# Designing a minibinder for YtxJ

The target is the bacillithiol system redox-active protein YtxJ, from Bacilli.

Target sequence: MGMEKLETTEQFDRLLNETNRFLFVKHSLTCPISQAAFRECETFAADHPELAVYCLYVQEARPLSTYIAKLTGVKHESPQVLLFENGRVVWHTSHWNITYEALTTHTAAV

Starting minibinder sequence: ESFLMRIYKRLLRLEKRIMRRLFRILMRRIRILRRRGGEEAEREIERLKRLYFRINEILDEAMGEFKQYVDRVDAQ

In silico complex, binder last:
């Protein structure tokens, strides 16, 4: 069913504890470039059910957005995608670089 | 819904409008630069993209700070 939206740090901590590999999407409700990136991520998630995909909406989950940046050491950007493996970010990109092709290329590895 | 929360929501709508207008300006300039081509044009395109997202970052930080204030006041 595409992407599951998270709102709280508790939900995210549970995700980290329970899921070894997932893609996480930071979406901005006020940015047109984020809308385009979000559609790329939705299409990707639908095509790749083997990879769990989660998201937040920045304007609805600012504490979670800040928490993720602090936890991972990856500067907050929106739109932004982060690929988590075993509790660590192994790849991230942002803005216009979020494309279906980029997602396919970087999630296909091992 | 509190008065400050209503102001916050109105400011979000304004931010969205501002970012849409800036996006149109950015895309017009990028189209001109792409038609010209070359390494200098590509550097300018990247500079403009960085500027756009810097503006977005500044606005988002300000809105986040205001939302913290709204939450603190509404909790009292």

Every structure and every change in binding described here is a computer's prediction, and none has been measured.

## Tyr8Glu

Tyr8, on the binder's first helix, hydrogen-bonds to the target's Arg62. Would a negatively charged glutamate make a better partner for that arginine?

The swap is computed to be unfavorable, so the starting design stays. Glu8 finds no lasting partner, and the binder's Leu12 loses contact with the target's Gln59. The shorter side chain may simply fail to reach where tyrosine does.

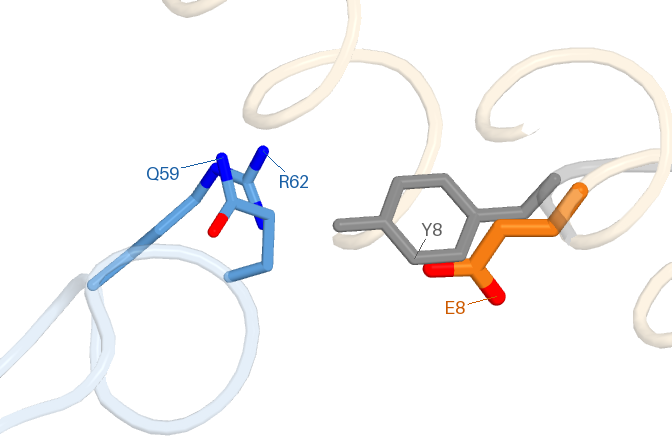
Tyr8Glu, with the old side chain in gray, the new one in orange, and the target's Gln59 and Arg62 in blue. Dashes in these pictures mark polar contacts in a single prediction; a bond that most other predictions lack is treated as absent in the text.

## Phe23His/Tyr52Phe

The binder's Phe23 rests against the target's Pro32 and Ile33, and Tyr52, on the binder's second helix, also meets Ile33. What happens if the first ring becomes more polar and the second less so?

The pair is computed to be favorable and is carried forward as the best design so far. His23 and Phe52 keep their predecessors' partners, so the contacts don't explain the gain. The new rings may suit this nonpolar patch better, but neither swap can be credited alone.

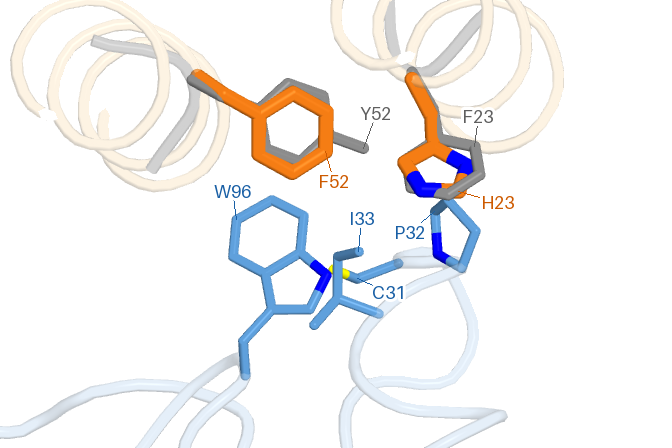
Phe23His/Tyr52Phe beside the target's Cys31, Pro32, Ile33 and Trp96.

## Arg34Lys

Arg34, on the binder's first helix, has no stable contact with the target. Does it matter which positive side chain sits here?

The computed effect is neutral, and arginine stays. Lysine finds no partner either, and keeping the same charge away from the interface probably changes little for the target.

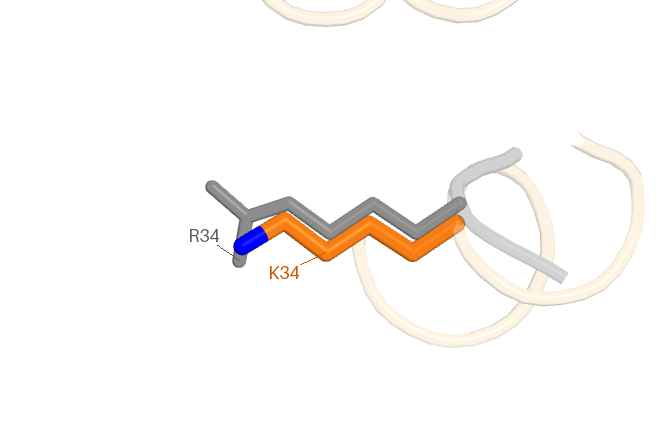
Arg34Lys, with no target residue near enough to be drawn.

## Leu12Phe/Arg20Leu

On the binder's first helix, Leu12 lies against the target's Gln59, while Arg20 only grazes the target's Pro32. Does adding hydrophobic surface at both positions help?

This trial is computed to be neutral, and neither swap is kept. Phe12 spreads across the target's Leu29, Thr30 and Gln59, while Leu20 remains peripheral. The binder's Met19 and Asn56 gain contacts around the target's Thr30, but its Tyr8 and Asp60 lose their bonds to the target's Arg62. Gains and losses may cancel.

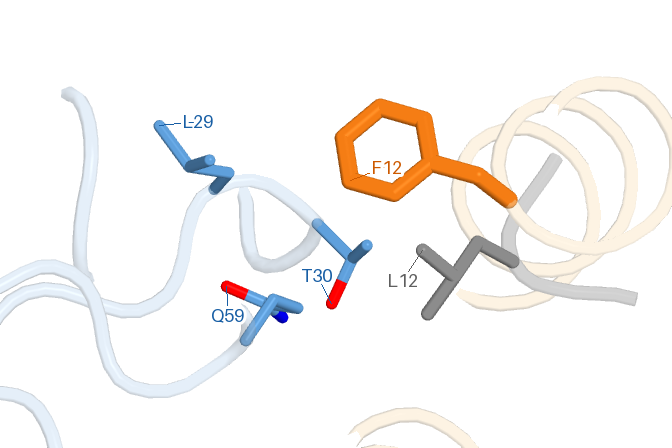
Leu12Phe with the target's Leu29, Thr30 and Gln59.

## Arg20Asn

What if the binder's Arg20, at the fringe of the target's Pro32, becomes a short, uncharged asparagine?

Predicted binding is essentially unchanged, so the swap is set aside. Asn20 brushes the same proline just as lightly, suggesting that neither arginine's length nor its charge matters much here.

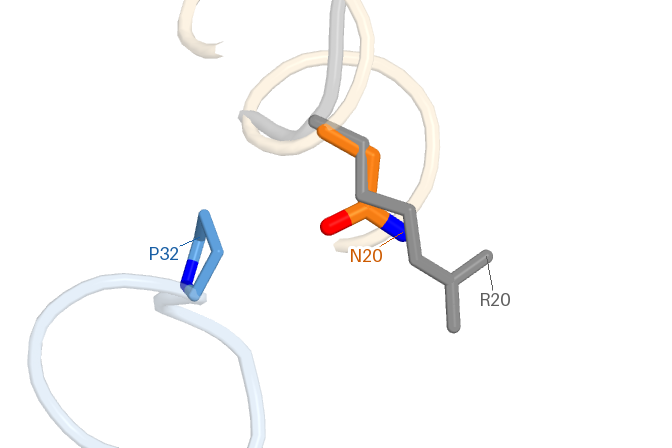
Arg20Asn near the target's Pro32.

## Leu12Phe

The binder's Leu12 still touches the target's Gln59. How does phenylalanine fare there with no accompanying swap?

Alone, it is computed to be neutral, and leucine remains. The ring again reaches the target's Leu29, Thr30 and Gln59. The binder's Phe53, Asn56 and Asp60 also gain contacts with the target's Cys31, Thr30 and Gln59, respectively. Nothing is lost, so the contacts leave the flat result unexplained: a busier interface need not be a better one.

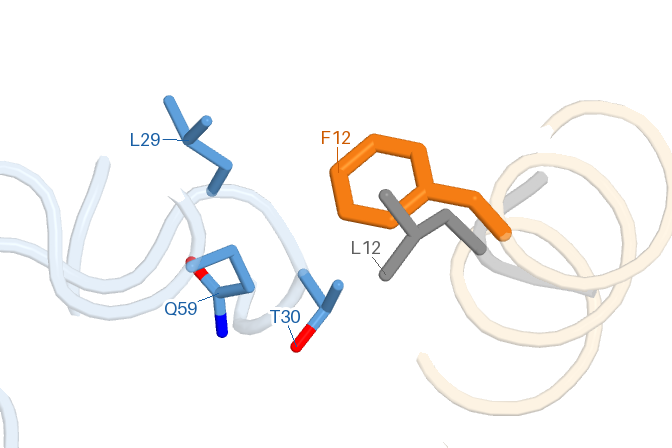
Leu12Phe beside the target's Leu29, Thr30 and Gln59.

## Met63Asp/Gly64Asp

Met63 and Gly64, on the binder's second helix, both skim the target's Arg62. What comes of offering that positive charge a pair of aspartates?

The result is computed to be strongly unfavorable, and the pair is dropped. Asp63 has no steady partner, and Asp64 leans on Arg62 without forming a salt bridge, although the binder's Leu12 gains the target's Thr30. Stripping water from unpaired charges may be costly, and adjacent aspartates may weaken the helix. Either swap, or both, could be responsible.

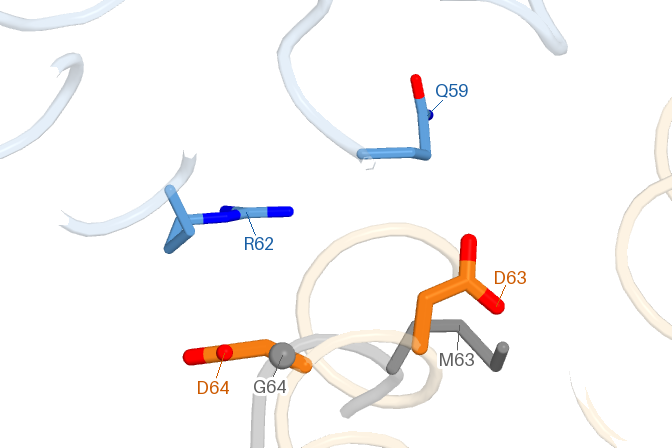
Met63Asp/Gly64Asp with the target's Gln59 and Arg62.

## Phe52Gln/Phe53Ile

The binder's Phe52 contacts the target's Ile33, and its neighbor Phe53 spans the target's Ile33, His95 and Trp96. How does the second helix fare without these rings?

The double swap is computed to be neutral and is not adopted. Gln52 meets Trp96 and Ile53 retains His95 and Trp96, but both leave Ile33. The binder's Tyr8, His23 and Leu26 also lose contacts. In possible compensation, its Met19 settles against the target's Pro32, and its Asn56 reaches the target's Cys31 and Ser78 backbone.

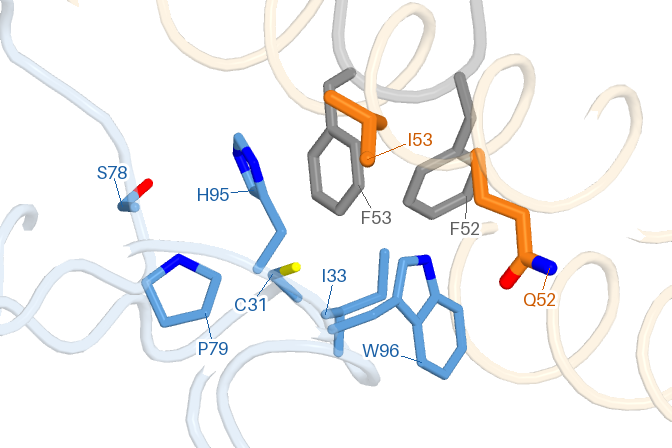
Phe52Gln/Phe53Ile among target residues including Ile33, Ser78, His95 and Trp96.

## Arg20Ile

Would a branched, nonpolar isoleucine make more of the glancing contact between the binder's Arg20 and the target's Pro32?

The prediction shows no real difference, and Arg20 stays. Ile20 hardly reaches the proline, probably too little for its hydrophobic surface to count. A hydrogen bond appears from the backbone of the binder's Asp60 to the target's Arg62, without evident benefit.

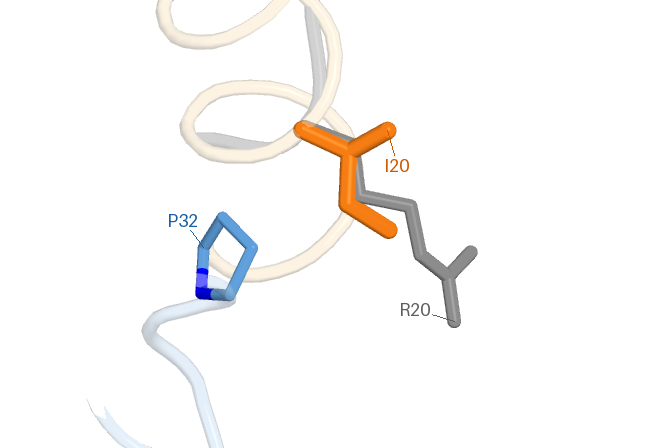
Arg20Ile near the target's Pro32.

## Met63Gln

The binder's Met63 makes only faint contact with the target's Arg62. What about glutamine, which is similar in length but able to form hydrogen bonds?

This swap is computed to be unfavorable, so methionine is retained. Gln63 does bond to the target's Thr30, Gln59 and Arg62, and the binder's Leu12, Asn56 and Asp60 add contacts, while its Tyr8 loses Arg62. The new bonds may not repay the cost of taking an amide out of water. A preference for a nonpolar residue here would also fit the earlier trial containing Asp63.

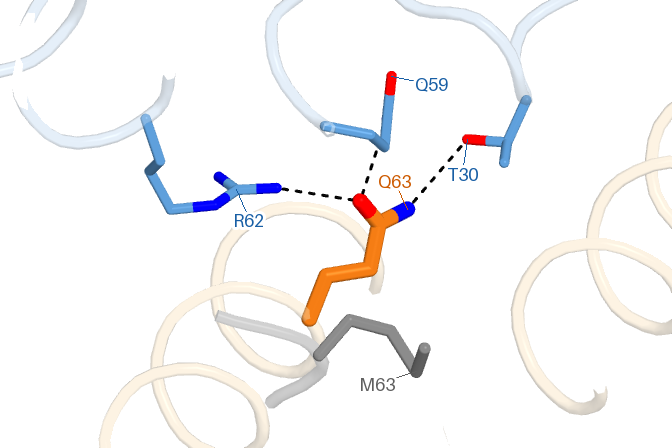
Met63Gln with the target's Thr30, Gln59 and Arg62.

## Glu57Met

Glu57, on the binder's second helix, forms a salt bridge with the target's Lys75. What follows when uncharged methionine takes its place?

The change is computed to be neutral, leaving the best design so far as it is. The bridge disappears, and Met57 merely brushes the target's His76. Salt bridges exposed to water often contribute little, which may be the case here.

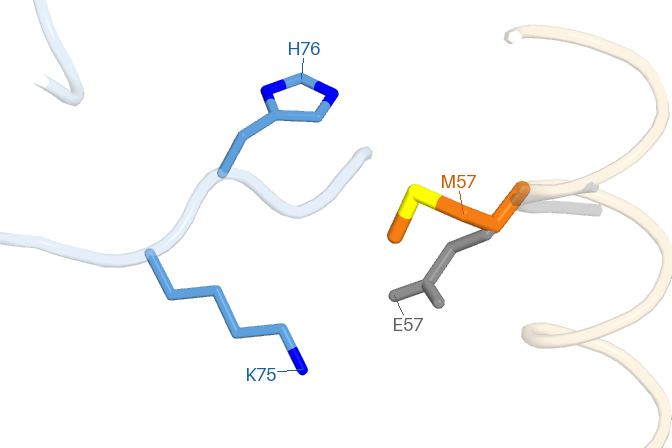
Glu57Met beside the target's Lys75 and His76.

## Phe52Tyr/Phe53Met

The binder's Phe52 and Phe53 share the target's Ile33, with Phe53 also covering its His95 and Trp96. What if position 52 regains its hydroxyl while position 53 becomes a flexible methionine?

Together they are computed to be neutral, and both phenylalanines stay. Tyr52 touches Ile33 and Trp96, and Met53 holds His95 and Trp96. The binder's Asn56, Asp60 and Lys67 pick up the target's Ser78 backbone, His76 and Arg62, respectively. As with isoleucine, nonpolar bulk at 53 seems sufficient, though both trials also alter position 52.

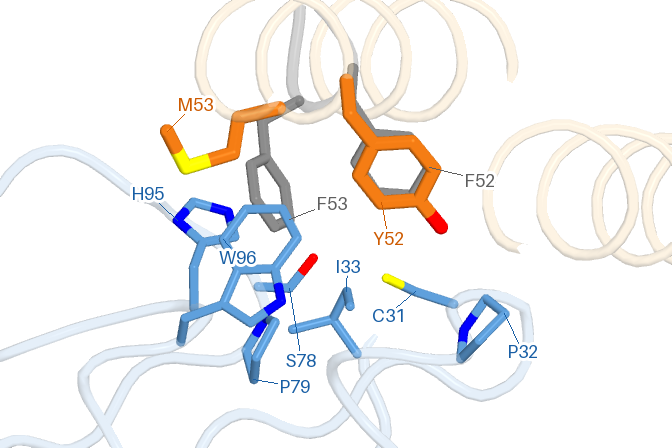
Phe52Tyr/Phe53Met among target residues including Ile33, Ser78, His95 and Trp96.

## Met19Asp

Met19, on the binder's first helix, lightly touches the target's Thr30 and Pro32. Could aspartate take advantage of the threonine's hydroxyl?

It is computed to be strongly unfavorable and is discarded. Asp19 does press against Thr30 and hydrogen-bond to it, but the binder's Glu15 loses its own bond to that residue. One bond thus replaces another, probably at the price of partly burying a charge just one helical turn from the like-charged Glu15.

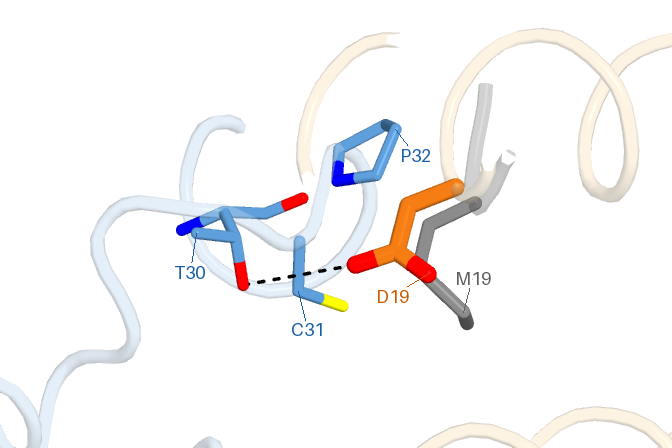
Met19Asp with the target's Thr30, Cys31 and Pro32.

## Met19Asp/Leu26Lys

The binder's Met19 skirts the target's Thr30 and Pro32, while Leu26, farther along the same binder helix, rests on the target's Trp96. Does aspartate at 19 fare differently when lysine at 26 balances the net charge?

The combination is computed to be strongly unfavorable, and neither swap survives. The binder cannot be placed reliably on the target, so no new contacts can be described. Met19Asp is already damaging alone, which leaves the part played by Leu26Lys unknown.

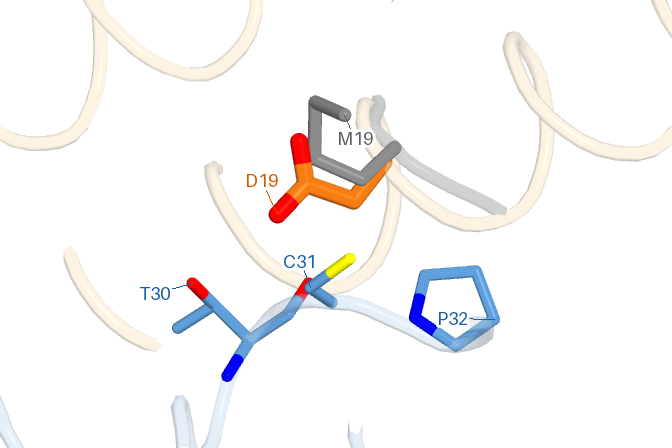
Met19Asp, with the variant overlaid on the earlier design's pose, near the target's Thr30, Cys31 and Pro32.

## Arg20Glu/Tyr69Phe

The binder's Arg20 scarcely reaches the target's Pro32, and Tyr69, on the binder's second helix, has no regular target partner. What does reversing the first one's charge and removing the second one's hydroxyl do?

The computed outcome is neutral, and the pair is left behind. Glu20 stays marginal and Phe69 stays out of contact, while the backbone of the binder's Asp60 gains a bond to the target's Arg62. Both positions probably lie too far out to matter much.

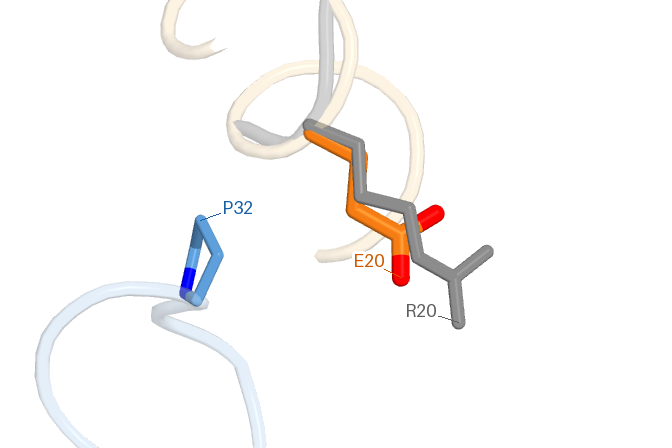
Arg20Glu near the target's Pro32.

## Gly64Tyr

With no side chain to offer, the binder's Gly64 only just meets the target's Arg62. What happens when a large tyrosine fills that space?

The trial is computed to be neutral, so glycine remains. Tyr64 lies across the target's Gln59, Glu60, Arg62 and Pro63, and the binder's Leu12, Met19 and Asn56 gain contacts with the target's Thr30. However, the binder's Tyr8 and Asp60 give up their bonds to Arg62, which may offset the added packing.

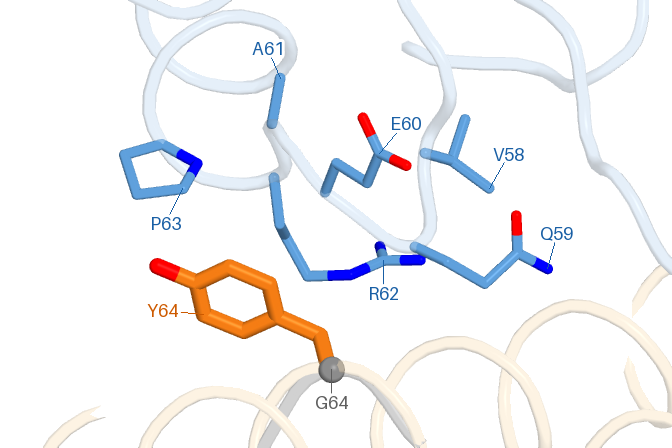
Gly64Tyr, with the old binder overlaid on the new pose, beside the target's stretch from Val58 to Pro63.

## Glu15Phe

Glu15, on the binder's first helix, both rests on the target's Thr30 and hydrogen-bonds to it. How does a phenylalanine, unable to make that bond, compare?

The swap is computed to be favorable and joins the best design so far. Phe15 keeps the packing against Thr30. The binder's Tyr8 moves from the target's Arg62 to Glu60, the binder's Leu12 gains the target's Leu29, and the binder's Asp60 loses its salt bridge to Arg62. Covering the threonine with an uncharged ring may cost less than pulling a carboxylate from water, though the neighboring rearrangement could also contribute.

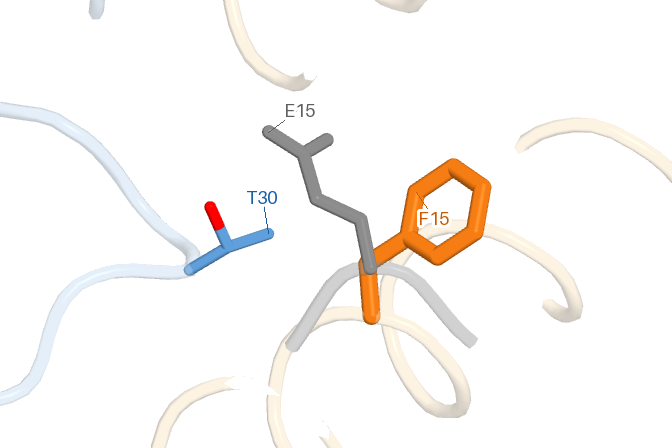
Glu15Phe beside the target's Thr30.

## Phe23His/Tyr52Phe with Glu15Phe

The overall best design carries Glu15Phe/Phe23His/Tyr52Phe. Relative to the start, this set is computed to be strongly favorable, and its interface is predicted with confidence.

Final sequence: ESFLMRIYKRLLRLFKRIMRRLHRILMRRIRILRRRGGEEAEREIERLKRLFFRINEILDEAMGEFKQYVDRVDAQ

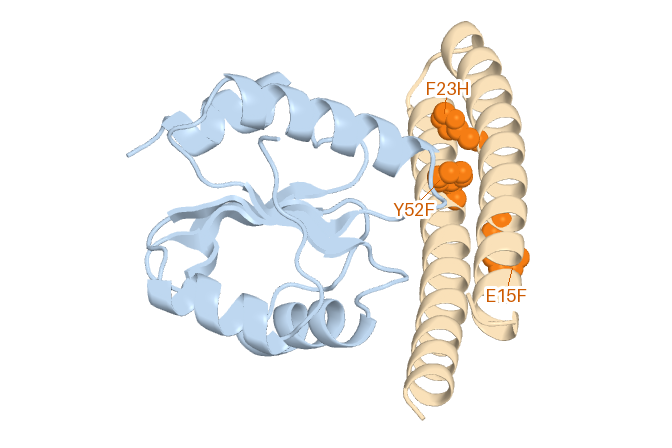
The whole final complex, with the target in pale blue, the binder in pale orange, and the side chains of Glu15Phe/Phe23His/Tyr52Phe as orange spheres.

So what does YtxJ want from a binder? Around the target's Leu29 and Thr30, the predictions favor largely nonpolar cover from the first helix: leucine or phenylalanine at 12, phenylalanine at 15 and methionine at 19. Over the target's Pro32 and Ile33, they favor the binder's His23 and Phe52 as a pair. The target's Trp96 meets the binder's Leu26, Lys49 and Phe53, and position 53 appears to accept other bulky nonpolar side chains.

Much of the polar binding in the final model comes from the second helix. The binder's Asp60 hydrogen-bonds to the target's Ser28, Thr30 and Gln59, while the binder's Glu61, Glu65 and Gln68 engage the target's Arg62, although no trial varies these positions. Nearby, the predictions favor keeping the binder's Tyr8 and Met63.

They argue against aspartate at binder position 19, glutamate at 8, glutamine at 63 and paired aspartates at 63 and 64, and they are indifferent to the swaps tried at 20, 34, 57 and 69. Above all, they favor keeping nonpolar side chains against the target's Thr30 and Gln59, even where a polar replacement offers new hydrogen bonds.